Editing an antibody Fv against a DUF2218 domain-containing protein

The target was a DUF2218 domain-containing protein from Actinomycetes, modelled with the sequence: MTTHKTTLRSHADVSTPRGERWRKQLASHLGRRCEVVHDDDTITLLLAGGACAMTYDDTALHLAATGPDEGALSQVRHVIAVHLERFAADEGLHVVWDRA

The starting Fv, numbered sequentially along each of VH and VL, was: VH: DVQLQESGPSLVKPSQTLSLTCSVTGDSVTNSKYSWIRKFPGNRLEYMGYVSRTGKIRYNPSLKSRISITRDTSKNQYYLDLNSVTTEDTATYYCANTYRGYWGQGTLVTVSA VL: DIVLTQSPATLSVTPGNSVSLSCRASQSLDLFLHWYQQKSHESPRLLIKYTSMLNSGIPSRFRGRGRGTRFRLSINSVETEDFGMYFCQQSDDFPYTFGGGTKLEIK

A model of the two together, with the target as the first chain:
Amino acid sequence: MTTHKTTLRSHADVSTPRGERWRKQLASHLGRRCEVVHDDDTITLLLAGGACAMTYDDTALHLAATGPDEGALSQVRHVIAVHLERFAADEGLHVVWDRA
Amino acid sequence: DVQLQESGPSLVKPSQTLSLTCSVTGDSVTNSKYSWIRKFPGNRLEYMGYVSRTGKIRYNPSLKSRISITRDTSKNQYYLDLNSVTTEDTATYYCANTYRGYWGQGTLVTVSA
Amino acid sequence: DIVLTQSPATLSVTPGNSVSLSCRASQSLDLFLHWYQQKSHESPRLLIKYTSMLNSGIPSRFRGRGRGTRFRLSINSVETEDFGMYFCQQSDDFPYTFGGGTKLEIK
């Protein structure tokens, strides 16, 4: 019973001194619609058919999106970016995703 | 490829329990939210409930305490039990992963004496 | 529960023409509105997710957009395979709900 499971990944490092605030707001707002998993220093949102893991340091919010296919990964990236850019409009944040 | 397949009886008598199984292949039932949805005659769709990735369960309040959704991770299946059925429960029942657009083929369950 | 009202109930169109289907929500859905097509004896087919994202394998003649409580599905240059039922579905607040549907039929 061996299954092949391809996990697609995409990362974004969002420059901000308020990473903790934006992570908390993302988890609070989106947590009405998805499961939120807390594990050590990471909060992971299980949304849109995939997941987004969030960490931060003093200079950035780090986002790690994953999905089982391109469609799910695109959904995760879209939902996260739309909300973060809306919440952080005063800072003018823009989420730029790369491919790992 | 993810595939979902409903199985169970097509005819159930009033007051009995309707029991359906969804068999999932190509994905683990613990990797996503899996749902039960039904379509009544006349094209009305109702979202009945789900089991989440972590095993949390939510039921549509319209079904009150009549509904039970469970899963068996070793068989990669999840289940629907609907108690005390009436003819108004006649519908096509679907198991689905709606986030990813995967639906079973649907099974018509008729409730009649 | 969030009520989704679809209009028109039936829309007759000649292949090659374009149409727009409406879904109105009883409260703001953020971006959590999706569109399905369902043909007779088939399972629902996901067309548009999160208001405007085209699902994989869906032709680009389908387009979704929305504002506030109002959402639309556009089909440019309707093809014969497009006839059938169309449903909107919200995933903003549980229980998730479906609209009553729009039947797209040949004129």
């Amino acid at each position: 019973m061996t299954t092949h499971k391809t996990t697609l990944r995409s990362h974004a490092d969002v420059s901000t001194p308020r990473g903790e605030r934006w992570r908390k707001q993302l988890a609070s707002h989106l947590g009405r619609r998805c499961e939120v998993v807390h594990d050590d220093d990471t909060i992971t949102l299980l949304l849109a058919g995939g997941a987004c893991a969030m960490t931060y340091d003093d200079t950035a919010l780090h986002l790690a999106a994953t999905g089982p296919d391109e469609g799910a990964l695109s959904q995760v990236r879209h939902v996260i970016a739309v909300h973060l850019e809306r919440f952080a409009a005063d800072e003018g944040l823009h989420v730029v995703w790369d491919r790992a | 490829d993810v595939q979902l397949q409903e199985s169970g009886p097509s005819l159930v008598k009033p007051s009995q329990t309707l029991s359906l199984t969804c068999s999932v292949t190509g994905d683990s039932v613990t990797n996503s939210k899996y749902s039960w949805i039904r379509k009544f005659p006349g094209n009305r769709l109702e979202y009945m409930g789900y089991v989440s990735r972590t095993g949390k369960i939510r039921y549509n309040p319209s079904l009150k305490s009549r509904i039970s959704i469970t899963r068996d991770t070793s068989k990669n299946q999840y289940y629907l039990d609907l108690n005390s059925v009436t003819t108004e429960d006649t519908a096509t029942y679907y198991c689905a992963n709606t986030y990813r657009g995967y639906w079973g083929q649907g099974t018509l369950v008729t409730v009649s004496a | 529960d969030i009520v989704l009202t679809q209009s028109p109930a039936t829309l007759s169109v000649t292949p090659g023409n374009s149409v727009s289907l409406s879904c109105r929500a009883s409260q703001s859905l953020d971006l959590f509105l999706h569109w399905y097509q369902q043909k007779s004896h088939e399972s629902p087919r996901l067309l548009i997710k999160y208001t405007s994202m085209l699902n994989s394998g869906i032709p680009s003649r389908f387009r979704g957009r929305g504002r506030g409580t109002r959402f639309r599905l556009s089909i440019n240059s309707v093809e014969t395979e497009d006839f059938g039922m169309y449903f909107c579905q919200q995933s903003d607040d549980f229980p998730y709900t479906f609209g009553g549907g729009t039947k797209l039929e040949i004129k």

All structures and binding effects described here were computed, and would need confirming by experiment.

The first variant, VL S91A in CDR-L3, ranked far lower than the starting design. Ser91 had only grazed target Arg33, yet without its hydroxyl the Fv could no longer be placed confidently on the target. So marginal a contact did not explain the size of the loss.

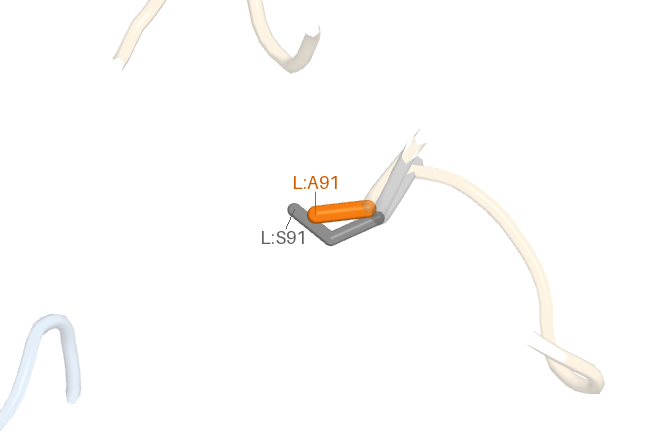
VL S91A, with no target residue near enough to draw; close-ups show the old side chain in gray, the new one in orange and target residues in blue. Only one of the repeated predictions is pictured each time, with dashes for its possible hydrogen bonds; only those that persist from model to model count as bonds in the text.

VL F32I, in CDR-L1, was predicted to diminish binding sharply. Phe32 had packed against target Arg33 and His83, and the isoleucine variant gave no reliable pose. A flat aromatic ring suits the planar guanidinium and imidazole groups of these residues, which a branched aliphatic side chain probably matched less well.

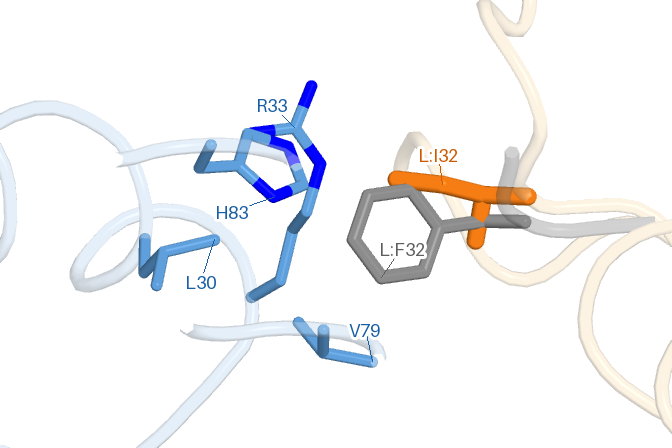
VL F32I laid onto the earlier design's pose, with target Leu30, Arg33, Val79 and His83.

For VH R100K + VL D93E, the predicted effect was strongly negative. Arg100 in CDR-H3 had rested on target Pro68 and formed a salt bridge with Asp69, whereas Asp93 in CDR-L3 had merely brushed target Arg32. Both edits preserved charge, but the binding mode became uncertain. Side-chain shape or length therefore seemed to matter, though neither edit could be blamed individually.

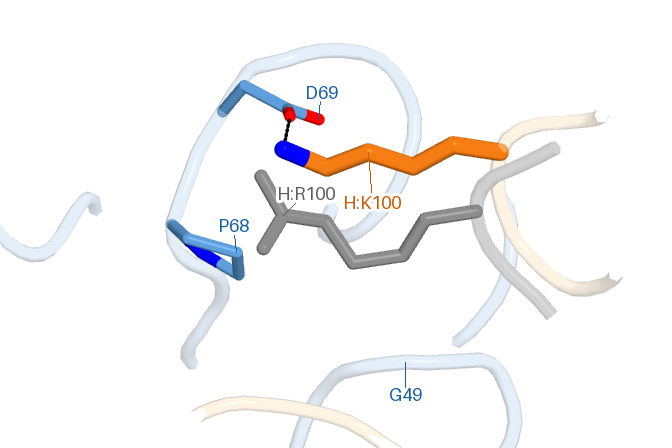
VH R100K with target Gly49, Pro68 and Asp69.

The CDR-L1 edit VL L31V ranked far below the running best, which was still the starting design. Leu31 had lain against Val82 and His83 on a target helix, and with valine no dependable complex emerged. Valine is also hydrophobic, but it is shorter and may have lacked the reach to cover this patch.

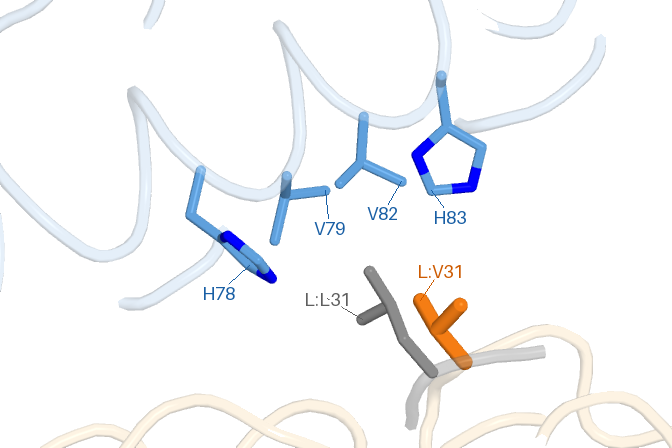
VL L31V with target His78, Val79, Val82 and His83.

VL F32L had a large negative predicted effect. The packing of Phe32 on target Arg33 and His83 gave way to an unresolved pose, as it had with isoleucine. Two differently branched side chains had now fared alike, suggesting that hydrophobicity alone could not replace the ring.

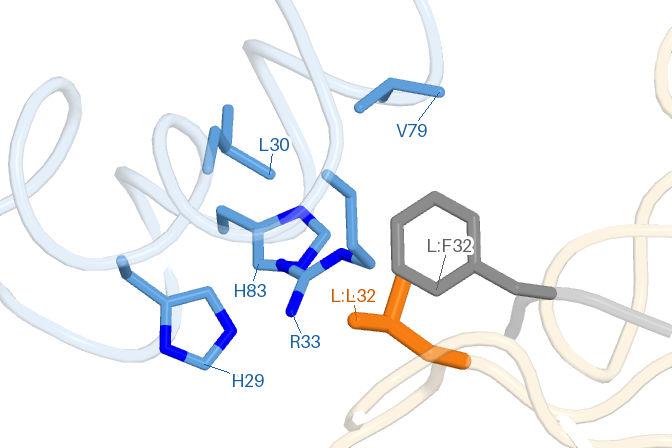
VL F32L with target His29, Leu30, Arg33, Val79 and His83.

With VL D30G in CDR-L1, the Fv ranked much lower. Asp30 had formed salt bridges with target Arg33 and Arg86, hydrogen-bonded to His29 and His83, and packed against the latter. A carboxylate complements such a cluster of arginines and histidines. Glycine offers no side chain to it, which probably explained why the variant could not be positioned with confidence.

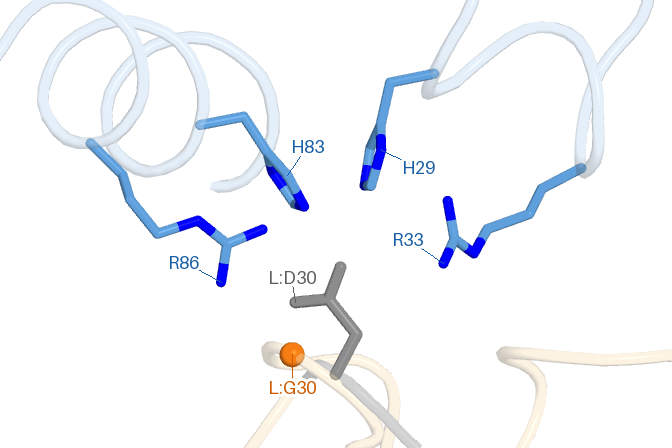
VL D30G with target His29, Arg33, His83 and Arg86.

The CDR-L2 pair VL Y50M + M53Q was predicted to diminish binding, though less severely than the preceding edits. Tyr50 had packed against target Ala48, Gln75 and Val79, and Met53 against target Ser74, Gln75 and His78. The variant's placement was uncertain. Losing the ring at one position or adding polarity at the other could have loosened this packing, but the two were not tested apart.

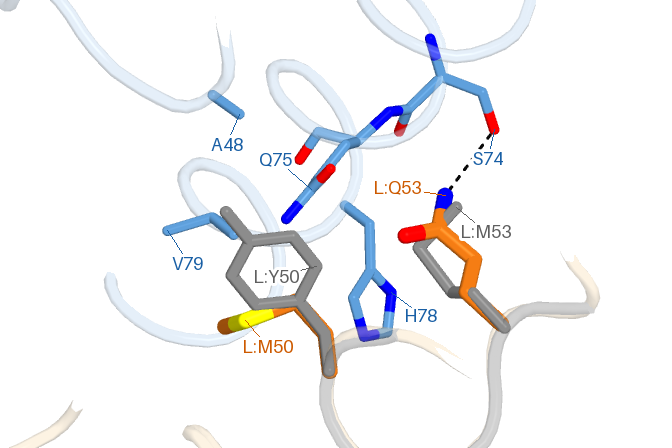
VL Y50M + M53Q with target Ala48, Ser74, Gln75, His78 and Val79.

VL N55Q, also in CDR-L2, ranked far higher than the starting design and became the running best. Asn55 had made no steady contact, while glutamine, one methylene longer, just reached target Gln75. Elsewhere, VL Asp30 lost its salt bridge to target Arg33, and VL framework residue Lys49 lost its hydrogen bond to target Gln75. The longer amide may have let the Fv settle differently, but these contacts did not account for so large a gain.

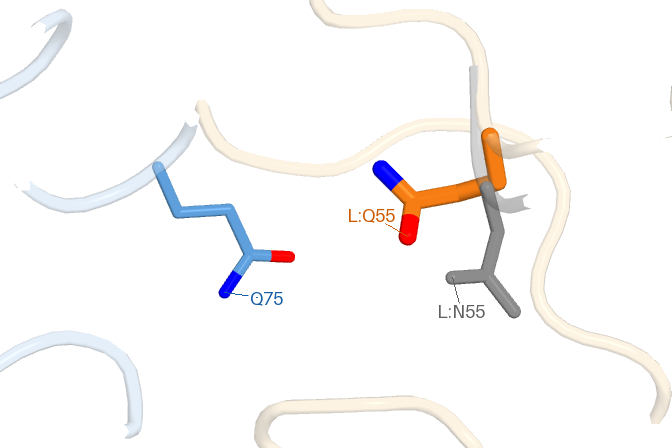
VL N55Q with target Gln75.

Adding VL S52Y to the same loop had a negative predicted effect relative to the N55Q design. Serine and tyrosine alike only skimmed target His78. The much larger side chain thus gained no packing, and the contacts gave no clear reason for the decline.

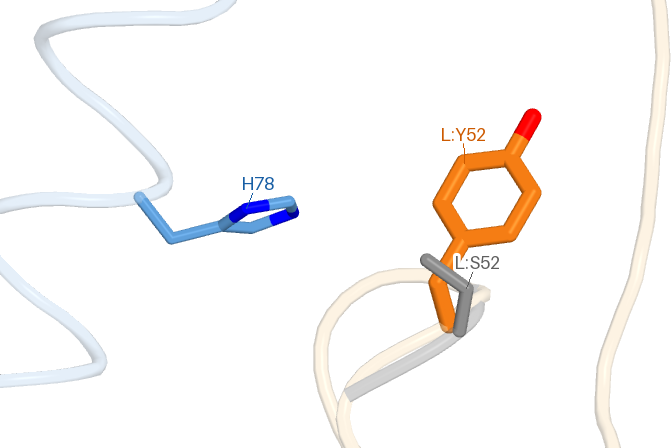
VL S52Y with target His78.

VL F32V ranked far lower than the running best. In that design Phe32 packed against target Val79 as well as Arg33 and His83, whereas valine left the complex poorly defined. This third and smallest aliphatic replacement strengthened the inference that the site needed a broad aromatic face.

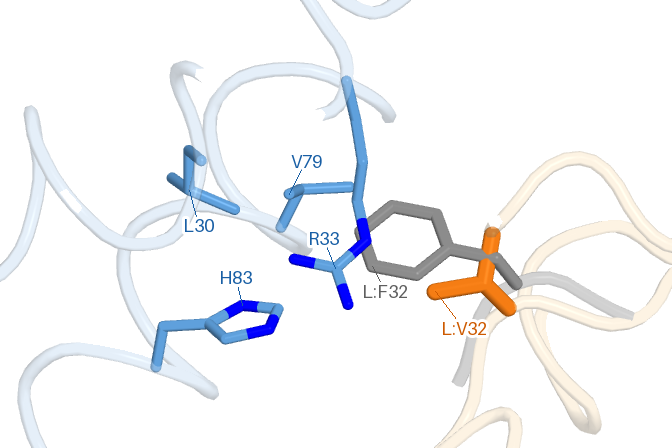
VL F32V laid onto the earlier design's pose, with target Leu30, Arg33, Val79 and His83.

Repeated in the presence of N55Q, VL D30G was again predicted to diminish binding greatly. Although Asp30 no longer paired with target Arg33, it had kept its salt bridge to target Arg86 and its contacts with His29 and His83. Glycine once more yielded no trustworthy pose, implying that the remaining network still mattered.

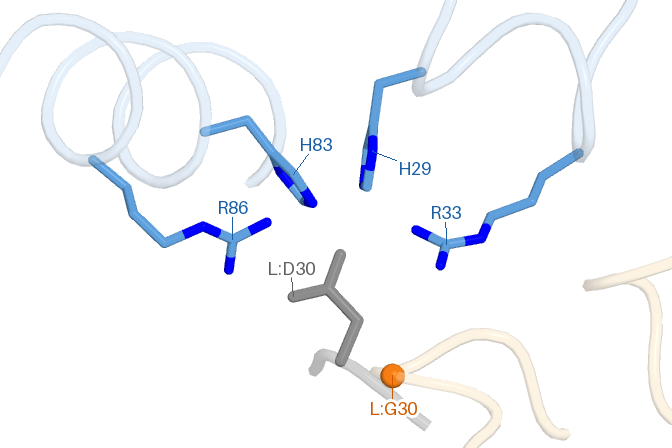
VL D30G beside target His29, Arg33, His83 and Arg86.

The predicted effect of VH S52K, in CDR-H2, was strongly negative. Ser52 had hydrogen-bonded to target Glu35. Lysine could in principle pair with that carboxylate, but no confident arrangement was found. A short hydroxyl already spanned the gap, so the long side chain may simply have had too little room.

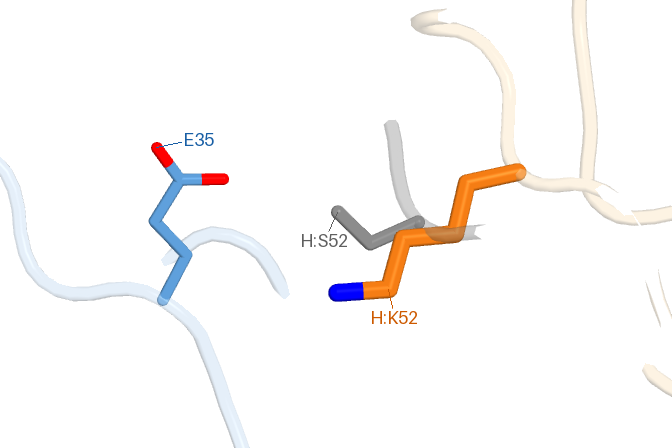
VH S52K with target Glu35.

Together, VH R53Y + VL D30T ranked much lower. Arg53 in CDR-H2 had packed against target Leu46 and hydrogen-bonded to the backbone of Gly50, while VL Asp30 had engaged target His29, His83 and Arg86. The new pose was too uncertain to interpret. Loss of the carboxylate was a plausible cause, given the glycine variants, but the tyrosine could also have contributed.

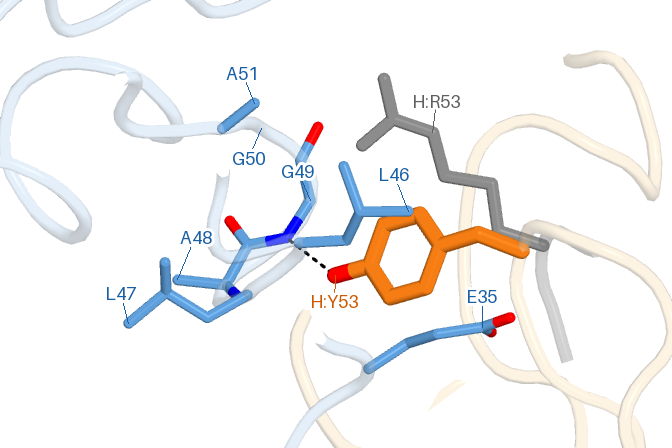
VH R53Y with target Glu35, Leu46, Leu47, Ala48, Gly49, Gly50 and Ala51.

VH Y99D, in CDR-H3, was predicted to boost binding and was carried forward with VL N55Q. Like the tyrosine before it, Asp99 packed against target Ala48 and Gly49 and made a backbone hydrogen bond to target Gln75. The ring was apparently unnecessary for these interactions. A smaller side chain may have fitted more easily beside the target loop, although the unchanged contacts left the gain unexplained.

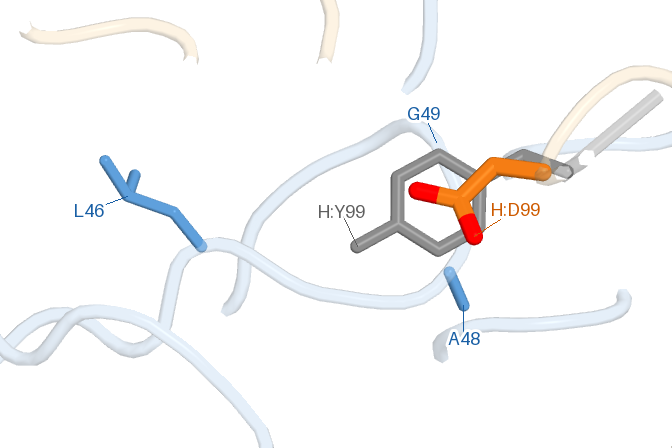
VH Y99D with target Leu46, Ala48 and Gly49.

On that background, VH R53P + VL Y96N had a positive predicted effect, and both edits entered the running best. Pro53 kept the packing against target Leu46 but gave up arginine's hydrogen bond to the Gly50 backbone. In CDR-L3, Tyr96 had lightly touched target Arg33, and Asn96 made no stable contact. Packing on target Gly49 passed from VH Asp99 to VH Arg100, and VL Lys49 ceased to pack against target Gln75. Proline may have stiffened CDR-H2 while still offering the leucine a nonpolar surface, but the gain could be credited only to the pair.

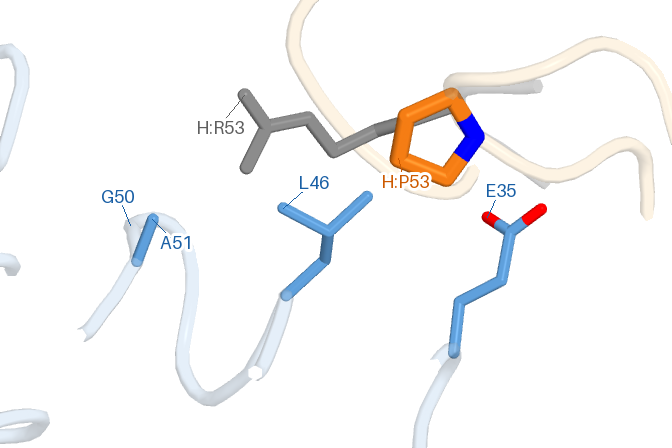
VH R53P with target Glu35, Leu46, Gly50 and Ala51.

VL S91R ranked far below this new running best. Arginine, like serine, made only glancing contact with target Arg33. Around target Gln75, VL Lys49 regained its packing and hydrogen bond and VL Gln55 gained a hydrogen bond, while VH Asp99 lost its backbone bond. Charge repulsion from Arg33 was possible but would not explain the earlier alanine result. Both variants were more consistent with a small polar residue supporting the local structure.

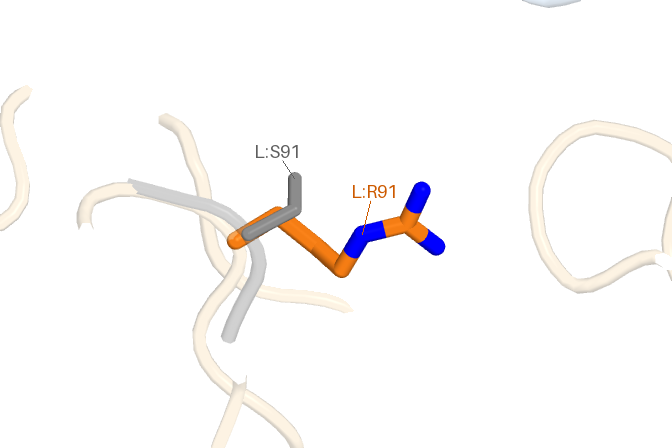
VL S91R, with no target residue close enough to be shown.

VH D27Y + VL L31N was predicted to diminish binding markedly. In CDR-H1, where Asp27 had made no lasting contact, Tyr27 packed against target Pro68 and Asp69 and hydrogen-bonded to the latter. VH Asp99 regained target Gly49, and VH Arg100 exchanged target Pro68 for Gly71 and Ala72. In VL, however, Asn31 scarcely reached target Val82 and His83, which leucine had covered, and Asp30 lost its packing on His83. As with L31V, weaker hydrophobic contact on this helix may have been costly, outweighing the new VH contacts, although the two edits were not separated.

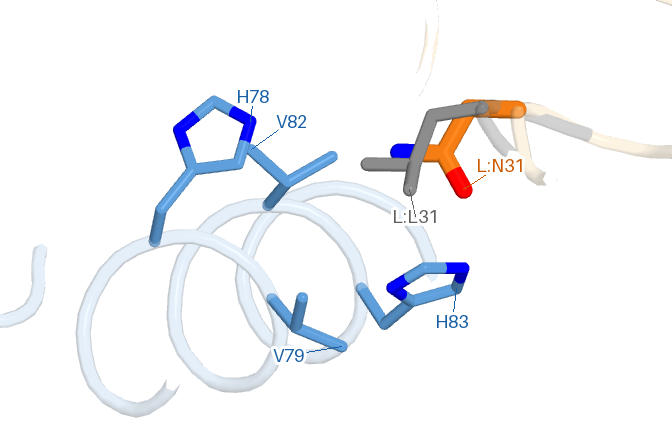
VL L31N with target His78, Val79, Val82 and His83.

The best design overall carried VH R53P + Y99D and VL N55Q + Y96N. It ranked far higher than the start and had a confidently predicted interface. Its sequence was: VH: DVQLQESGPSLVKPSQTLSLTCSVTGDSVTNSKYSWIRKFPGNRLEYMGYVSPTGKIRYNPSLKSRISITRDTSKNQYYLDLNSVTTEDTATYYCANTDRGYWGQGTLVTVSA VL: DIVLTQSPATLSVTPGNSVSLSCRASQSLDLFLHWYQQKSHESPRLLIKYTSMLQSGIPSRFRGRGRGTRFRLSINSVETEDFGMYFCQQSDDFPNTFGGGTKLEIK

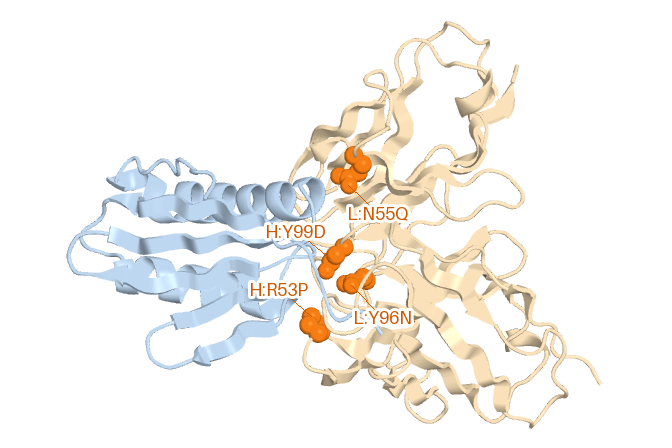
The final complex, with the target in pale blue, the binder in pale orange and the side chains that differ from the start as orange spheres.

Taken together, the predictions favored an intact CDR-L1 against the target's helices: a carboxylate at VL 30 for target His29, His83 and Arg86, a hydrophobe with leucine's reach at VL 31 for target Val82 and His83, and an aromatic ring at VL 32 for target Arg33, Val79 and His83. VL Tyr50 and Met53 extended the packing around target Gln75, and VL Asp92, which was never edited, paired with target Arg33. In VH, the small hydroxyl residues Ser52 and Thr54 met target Glu35, Pro53 rested on target Leu46, and Arg100 supplied the positive charge for target Asp69.

The predicted gains came from outside the CDR-L1 core, with glutamine at VL 55, aspartate at VH 99, and proline at VH 53 combined with asparagine at VL 96. The predictions disfavored removing the VL 30 carboxylate, shortening VL 31, making VL 32 aliphatic, and replacing the serines at VH 52, VL 52 or VL 91 with the residues tried. They favored preserving the shape and chemistry of the main contacts over adding bulk or new contacts around them.